# A nanobody against a histidine kinase domain-containing protein

The target is a signal transduction histidine kinase dimerisation/phosphoacceptor domain-containing protein, possibly just one domain of it. Its site consists of a helical face and an adjoining loop.

Target sequence: MKHEFVNPLKPIGYVEPEVLQHEAAVRLFIGRVATLVDELDSAARTVNADSPATARHLRLVSQQMSAMALTALETWPKGPRRS

Starting nanobody (VHH): EVQLVESGGGLVQAGGSLRLSCAASGFTLSSFFVDWYRQAPGKQRVVVASIKVDGSVRYSNSVKGRFTISRDNAKNTVYLQMNSLKPEDTAVYYCAALGVLRRSRSIPHYWGQGTQVTVSS

Predicted starting complex, target first:
């Protein structure tokens, strides 16, 4: 293999509006999931005294949702700099 | 007291410049993806510029060569320098921040209240 291409210019990406909207939409979706995680945690706190089993279940769901969102954020496709 | 606050909007003539600020309190903005959105009257909110955690930047082609996003970590602030403004840039501008808090694995997502930019012909 002859080379790796590294753009020596500043990391400036001019992209089609649709690409930027998609990237931002993924971030917005992750933020909405985070809000739901917070609401599940709040619901678990609310019901904990009356139904500890339900509270534990809500926290497990919340933890799974949070883990999925963190994975999506960490594996977020790097905006390819393909030419 | 977590806040994300935009400022710097106003009325400017076409061809003019404005610098918007997105200042964070209660959290460290340099660990966040920051997007600048705008919403023109009667239109959907759209993103025009982004700065990633690693400092790389992306722009919509609609603002190519005219807008510059930057970050000042000492001031916990992200900026949008807008040059060569056109009437079609008239909109409410919002900043949004998405981050992962290292210790808690929480995913905070914050919005500012918006700042109005009006470009007269």
């Amino acid at each position: 293999m002859k080379h790796e291409f590294v753009n020596p210019l500043k990391p400036i990406g001019y992209v089609e509006p649709e690409v930027l909207q998609h990237e931002a939409a993924v971030r917005l979706f992750i933020g909405r999931v985070a809000t739901l995680v917070d609401e599940l945690d709040s619901a678990a706190r609310t019901v904990n005294a009356d139904s500890p089993a339900t509270a534990r279940h809500l926290r497990l769901v919340s933890q799974q949702m949070s883990a999925m969102a963190l994975t999506a954020l960490e594996t977020w496709p790097k905006g390819p700099r393909r030419s | 007291e977590v806040q994300l606050v935009e400022s710097g909007g106003g009325l400017v003539q076409a061809g003019g410049s404005l610098r918007l600020s997105c200042a964070a309190s209660g959290f460290t903005l340099s660990s966040f993806f920051v997007d600048w959105y705008r919403q023109a009257p009667g239109k959907q909110r759209v993103v025009v510029a982004s700065i990633k955690v690693d400092g790389s930047v992306r722009y919509s082609n609609s603002v190519k060569g005219r807008f510059t996003i930057s970050r000042d970590n000492a001031k916990n602030t992200v900026y949008l320098q807008m040059n060569s403004l056109k009437p079609e840039d008239t909109a409410v501008y919002y900043c949004a921040a998405l981050g992962v808090l290292r210790r808690s694995r929480s995913i905070p997502h914050y919005w500012g209240q918006g700042t109005q930019v009006t470009v007269s012909s």

All structures and binding outcomes described here come from computation, and none has been measured. Residues are numbered sequentially along each chain, without an antibody scheme.

At the start, binder D35 in CDR1 forms a salt bridge with target R27, against which binder F33 and L98 also pack. CDR3 covers target I30, G31, A34, A69, L70 and L73, while the framework meets target L20, Q21, A24 and L28. CDR2 makes backbone hydrogen bonds to the target loop at P11, G13 and V15. Each trial changes the current lead, the best binder so far.

## 1. D35W and Y59V

D35W with Y59V is disfavored by the calculation, so the starting design remains the current lead. Tryptophan cannot keep the salt bridge to target R27, and valine lacks the ring that lies against target I12 and Y14. Either loss could matter, but the variant has no reliable pose to inspect.

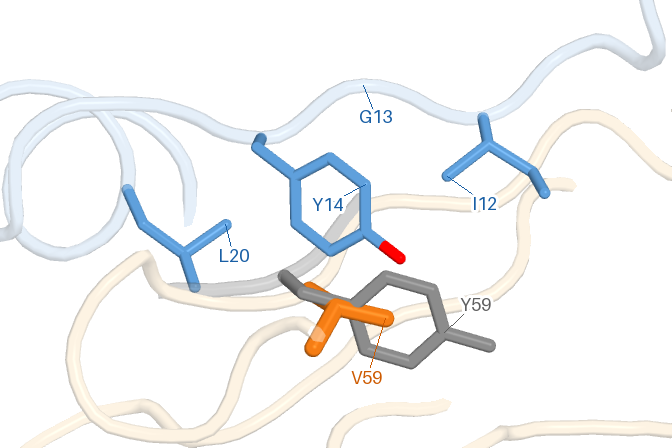
Y59V laid onto the earlier pose near target I12, G13, Y14 and L20, with the old side chain gray, the new one orange and target residues blue. Only one of the repeated predictions is pictured each time, with dashes for its possible hydrogen bonds; some don't hold up in repeat predictions, and the text doesn't count them.

## 2. H109F

H109F improves predicted binding and is carried forward. Both rings at this CDR3 position contact target L28 and G31, a nonpolar patch that plausibly suits phenylalanine better. The pose also shifts: binder K52 gains a salt bridge to target E23 and binder R58 reaches target L20, while binder S50 loses its hydrogen bond to target R27. The benefit may therefore extend beyond the ring itself.

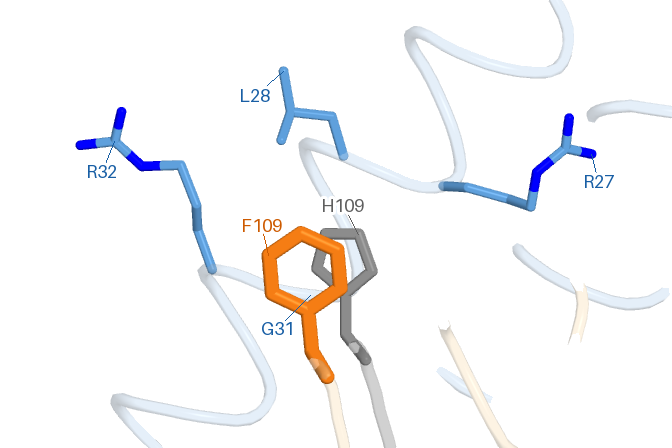
H109F beside target R27, L28, G31 and R32.

## 3. S50N and Y59H

With S50N and Y59H, predicted binding is essentially unchanged, and neither is kept. Serine and asparagine both just graze target L20 and R27, and binder position 59 now has little contact with either ring. In the shifted pose, binder R105 gains packing against target L70 while binder K52 loses its bridge to target E23, changes that may offset each other.

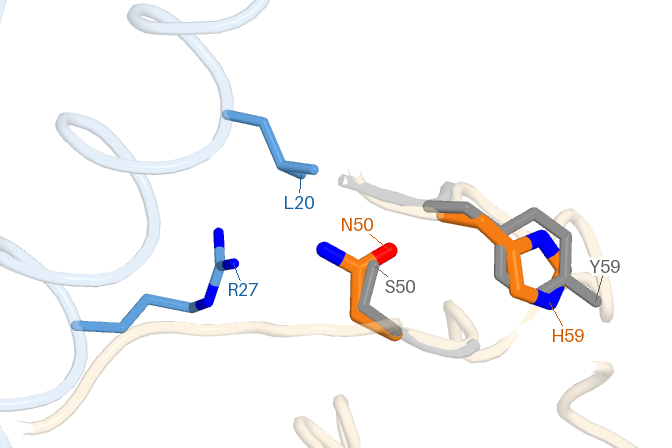
Y59H and S50N near target L20 and R27, with the old binder laid onto the new pose.

## 4. D35M and R105W

The variant carrying D35M and R105W ranks far lower and is dropped. In the current lead, D35 pairs with target R27, and binder R105 makes a backbone hydrogen bond to target S66. Methionine removes the charge and tryptophan adds a bulky ring to CDR3, but with the placement uncertain, neither can be singled out.

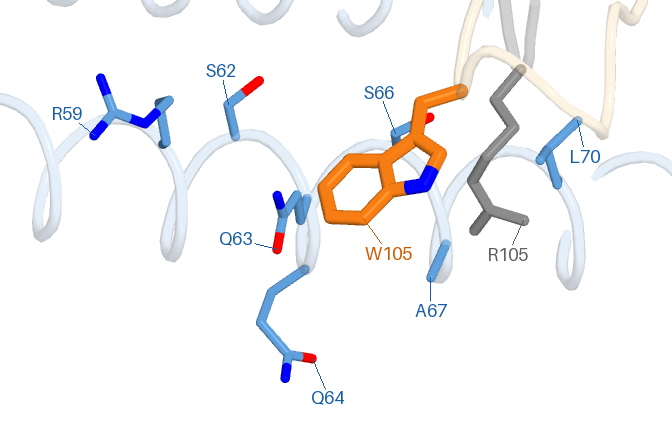
R105W laid onto the earlier pose near target S62, Q63, S66 and L70.

## 5. K52R and L98D

K52R with L98D is expected to hurt greatly, and the current lead stands. No dependable pose emerges. Arginine retains the charge that binder K52 offers target E23, so suspicion falls more on L98D, which puts a carboxylate where leucine packs against target R27 and L73.

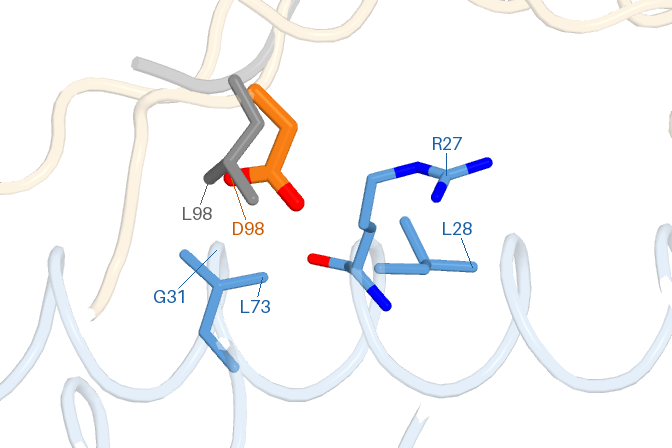
L98D laid onto the earlier pose near target R27, L28, G31 and L73.

## 6. S50R and L98D

Pairing S50R with L98D sharply reduces predicted binding, so both are discarded. Binder S50 only brushes target L20 and R27, and arginine there could bring like charges together. The new contacts are unresolved, but a second loss involving L98D suggests that a nearby target arginine does not make this packing position suitable for an acid.

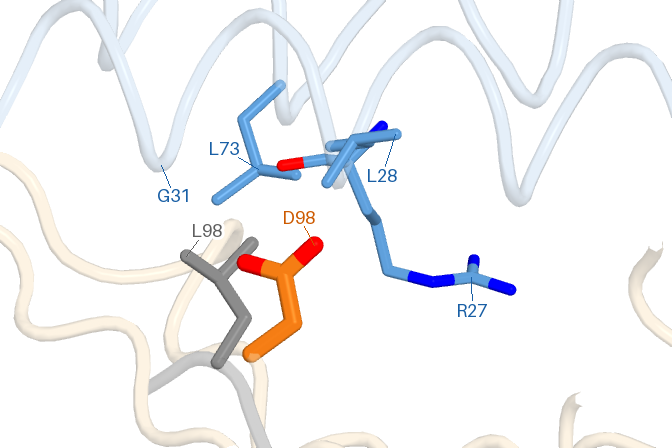
L98D superimposed on the earlier pose, with target R27, L28, G31 and L73.

## 7. I107M and F109Q

The modelled interaction gets weaker with I107M and F109Q, and neither is kept. Binder I107 sits against target I30, A69 and L70, and binder F109 against target L28 and G31. Flexible methionine and polar glutamine may fit these surfaces less well, although no trustworthy pose confirms this.

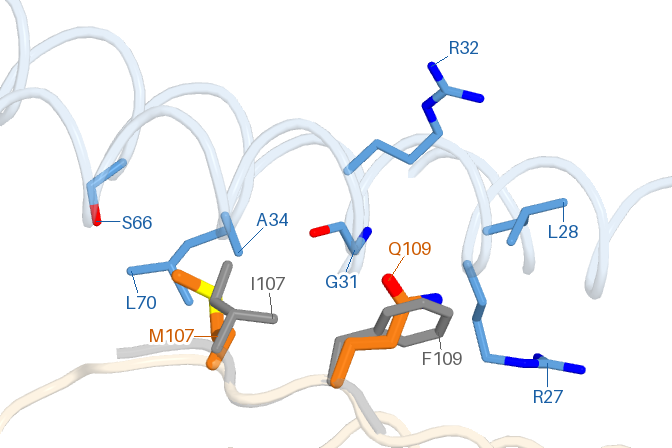
I107M and F109Q laid onto the earlier pose near target L28, G31, A34 and L70.

## 8. S50I

S50I alone ranks lower, so serine stays. Serine makes only glancing contact with target L20 and R27, and the isoleucine variant cannot be placed reliably. Since asparagine is tolerated in trial 3, the difficulty may be a branched, nonpolar side chain close to the target arginine.

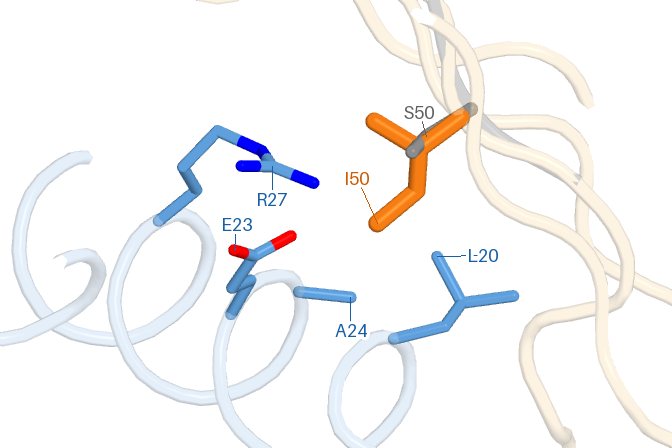
S50I laid onto the earlier pose near target L20, E23, A24 and R27.

## 9. D35S and Y59F

The calculation strongly disfavors D35S with Y59F, leaving the current lead in place. The variant's contacts are uncertain. Y59F removes only a hydroxyl from a residue that scarcely meets target E18 and L20, so the likelier cause is the loss of the charge that pairs with target R27.

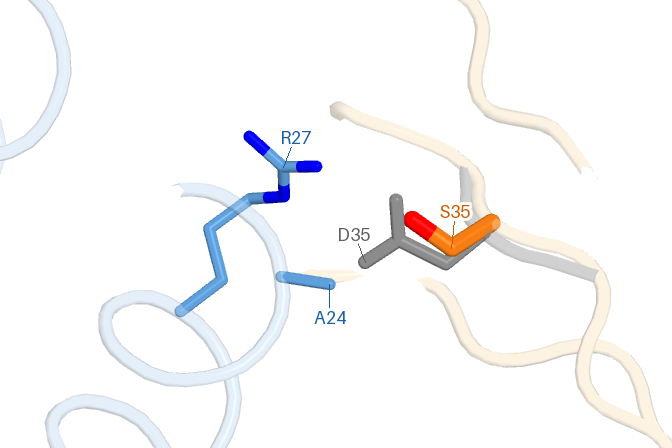
D35S laid onto the earlier pose near target A24 and R27.

## 10. S50F and L98W

S50F and L98W together make the modelled interaction much weaker and are dropped. Binder S50 lies at the edge of target R27, while binder L98 rests on that arginine and target L73. Two large rings could crowd this region, though there is no settled pose to show it.

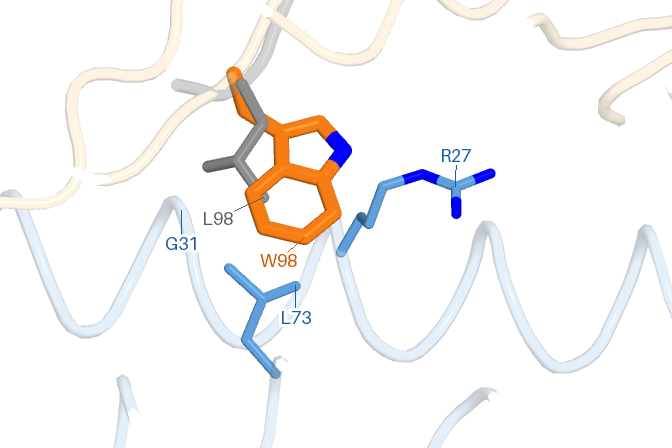
L98W laid onto the earlier pose near target R27, G31 and L73.

## 11. V57T and L101R

V57T with L101R ranks higher, and both replacements join the current lead. Neither position holds a steady target contact before or after, and binder F109 loses its packing against target L28. Both replacements make the binder more polar, but the contacts do not explain the gain.

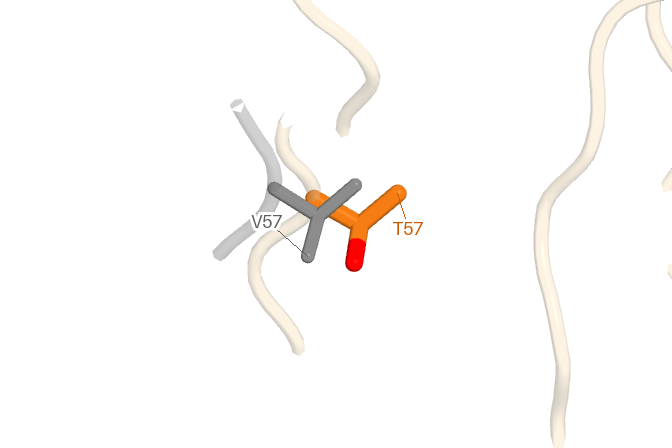
V57T, with no target residue close enough to be drawn.

## 12. L98Y and R102A

With L98Y and R102A, predicted binding is greatly reduced, so neither is retained. Tyrosine enlarges the side chain facing target R27 and L73, and alanine cannot form the salt bridge from binder R102 to target E74. Crowding and lost charge are both plausible, but the new arrangement is unresolved.

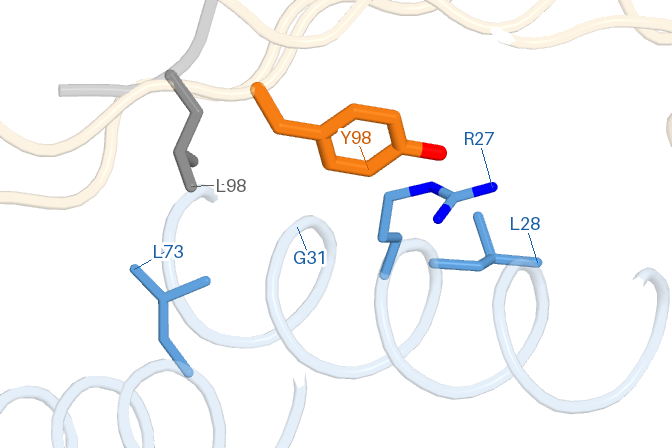
L98Y beside target R27, L28, G31 and L73.

## 13. Y59N and I107D

Y59N plus I107D ranks far below the current lead and is set aside. Binder Y59 hardly engages the target, whereas binder I107 covers target I30, A69 and L70. Burying a charge on that hydrophobic patch would be costly, which makes I107D the likelier cause, though no reliable pose is available.

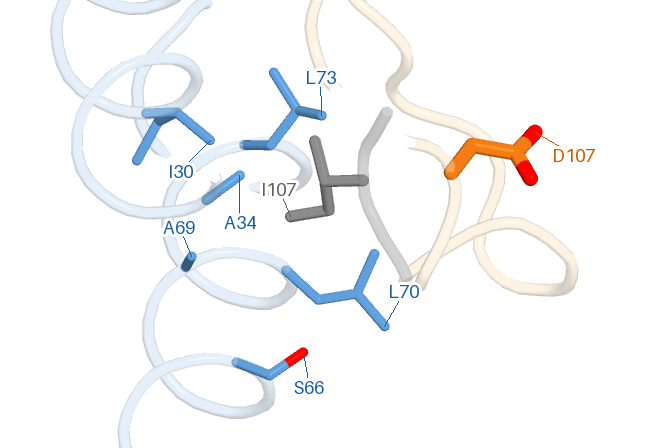
I107D laid onto the earlier pose near target I30, A34, A69, L70 and L73.

## 14. K52D and R58G

K52D with R58G is favored by the calculation, and both are carried forward. The old CDR2 residues each form a salt bridge with target E23, and binder R58 also packs against target V19 and L20. Now binder D52 pairs with target K78, while binder G58 only skims target V15 and L20.

Binder T57 gains backbone hydrogen bonds to target G13 and V15, as binder N61 lets go of target E18. Removing the long arginine may let CDR2 settle against the target loop, although its effect cannot be separated from the charge reversal.

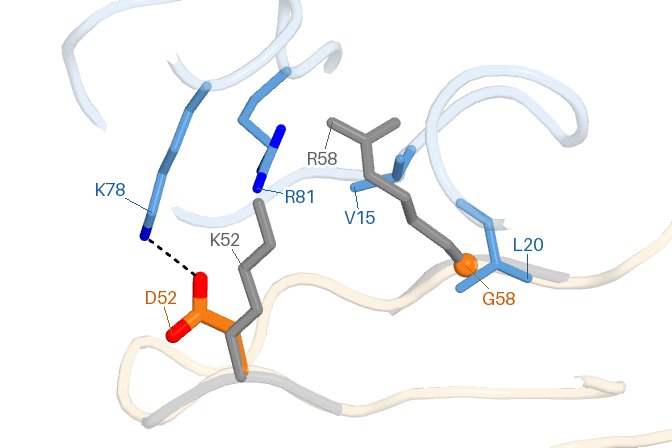
R58G and K52D near target V15, L20, K78 and R81, with the old binder laid onto the new pose.

## 15. S56Y and I107V

S56Y and I107V together are expected to help, and the current lead takes both. Binder S56 touches target G13 and hydrogen bonds to its backbone, whereas tyrosine spreads across target G13, Y14 and R81. Valine keeps target A69 and L70 but gives up I30, A34 and L73, while binder L98 picks up target I30. The broader aromatic contact may drive the gain, but neither replacement is tested alone.

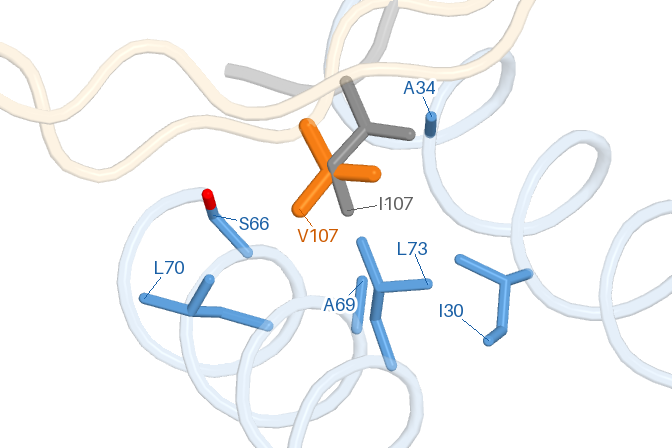
I107V beside target I30, A34, S66, A69, L70 and L73.

## 16. G58M and S106R

G58M with S106R is strongly disfavored by the calculation and is not kept. Both positions go from marginal to definite contact: methionine packs against target V19 and L20, and arginine forms a salt bridge with target D38. Binder N61 also regains target E18.

However, binder Y56 loses target G13 and Y14, and binder T57 loses its backbone bond to target G13. This partly reverses trial 14, suggesting that a long side chain at binder position 58 holds CDR2 away from the target loop, at a cost the new contacts do not repay.

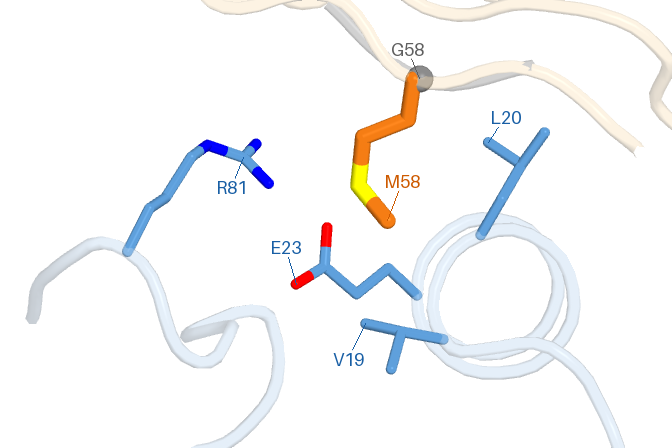
G58M near target V19, L20, E23 and R81, with the old binder laid onto the new pose.

## 17. Y56N and G99F

Introducing Y56N and G99F lowers predicted binding steeply, and the current lead is retained. Asparagine lacks the ring that covers target G13, Y14 and R81. Phenylalanine replaces a CDR3 glycine that just reaches target L73, and could crowd or reshape that binder loop. The pose is too uncertain to distinguish these explanations.

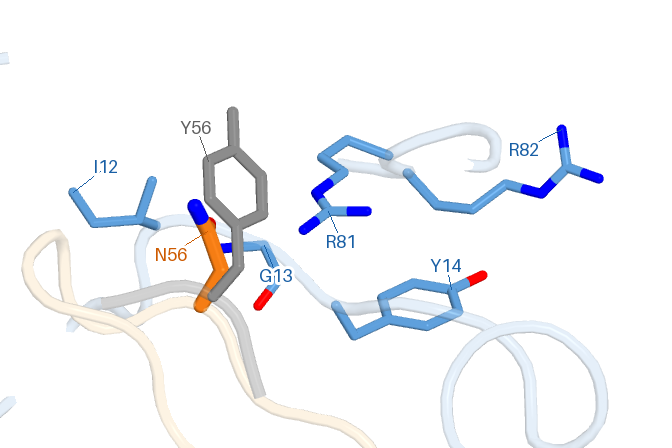
Y56N laid onto the earlier pose near target I12, G13, Y14, R81 and R82.

## 18. D35Y and R105E

D35Y with R105E ranks much lower, and both are discarded. Tyrosine removes the charged partner of target R27. Glutamate reverses the charge of a binder residue that lies against target L70 and makes a backbone hydrogen bond to target S66. As with every other variant lacking binder D35, no convincing pose is found.

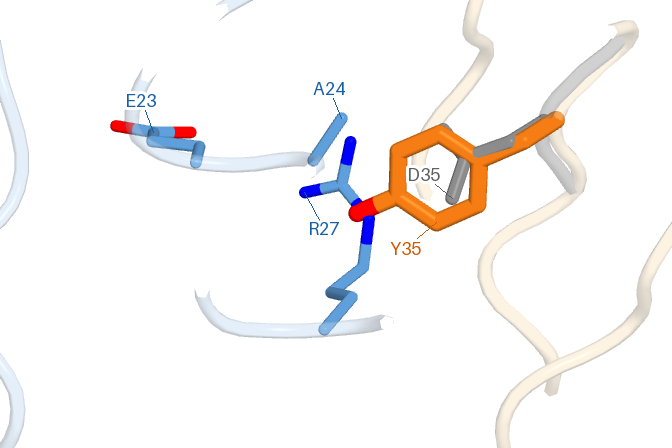
D35Y laid onto the earlier pose near target E23, A24 and R27.

## The resulting design

The best design comes from trial 15 and carries K52D, S56Y, V57T, R58G, L101R, I107V and H109F. It ranks far higher than the start, and its interface is predicted with confidence. In this model, binder D52 pairs with target R81 rather than K78.

Final sequence: EVQLVESGGGLVQAGGSLRLSCAASGFTLSSFFVDWYRQAPGKQRVVVASIDVDGYTGYSNSVKGRFTISRDNAKNTVYLQMNSLKPEDTAVYYCAALGVRRRSRSVPFYWGQGTQVTVSS

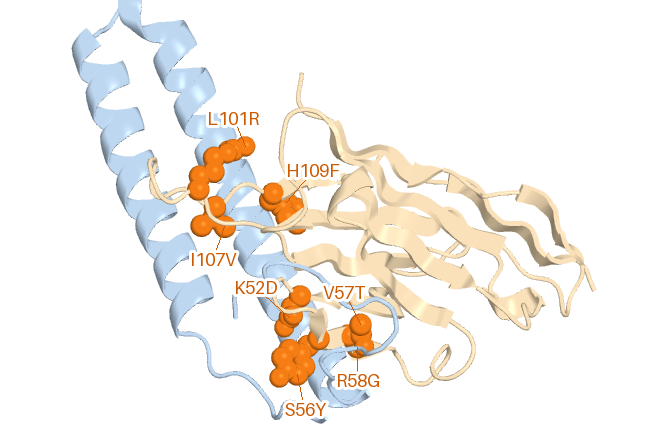
The whole final complex, with the target pale blue, the binder pale orange and side chains that differ from the start as orange spheres.

## What this target wants from a binder

Around target R27, the predictions favor aspartate at binder position 35 for the salt bridge, with packing from binder F33 and a medium-sized aliphatic residue, leucine, at 98. Every variant that changes 35 or 98 ranks lower, though each carries a second replacement. Nearby, binder position 50 appears to suit a small polar side chain.

On the helical face, they favor nonpolar CDR3 side chains: binder V100 and V107 over target A69, L70 and L73, and binder F109 over target G31. Binder framework residues V47 and W111 extend this packing to target L20, A24 and L28.

Along the target loop, they favor a close approach by CDR2, with an aromatic ring at binder position 56, backbone hydrogen bonds from 57, glycine at 58, and an acid at 52 facing target K78 or R81. These preferences come from paired replacements.

The predictions argue against neutralizing binder position 35, placing acids at 98 or 107, crowding 50 and 98 with large rings, or adding side-chain contacts at the expense of CDR2's fit against the target loop.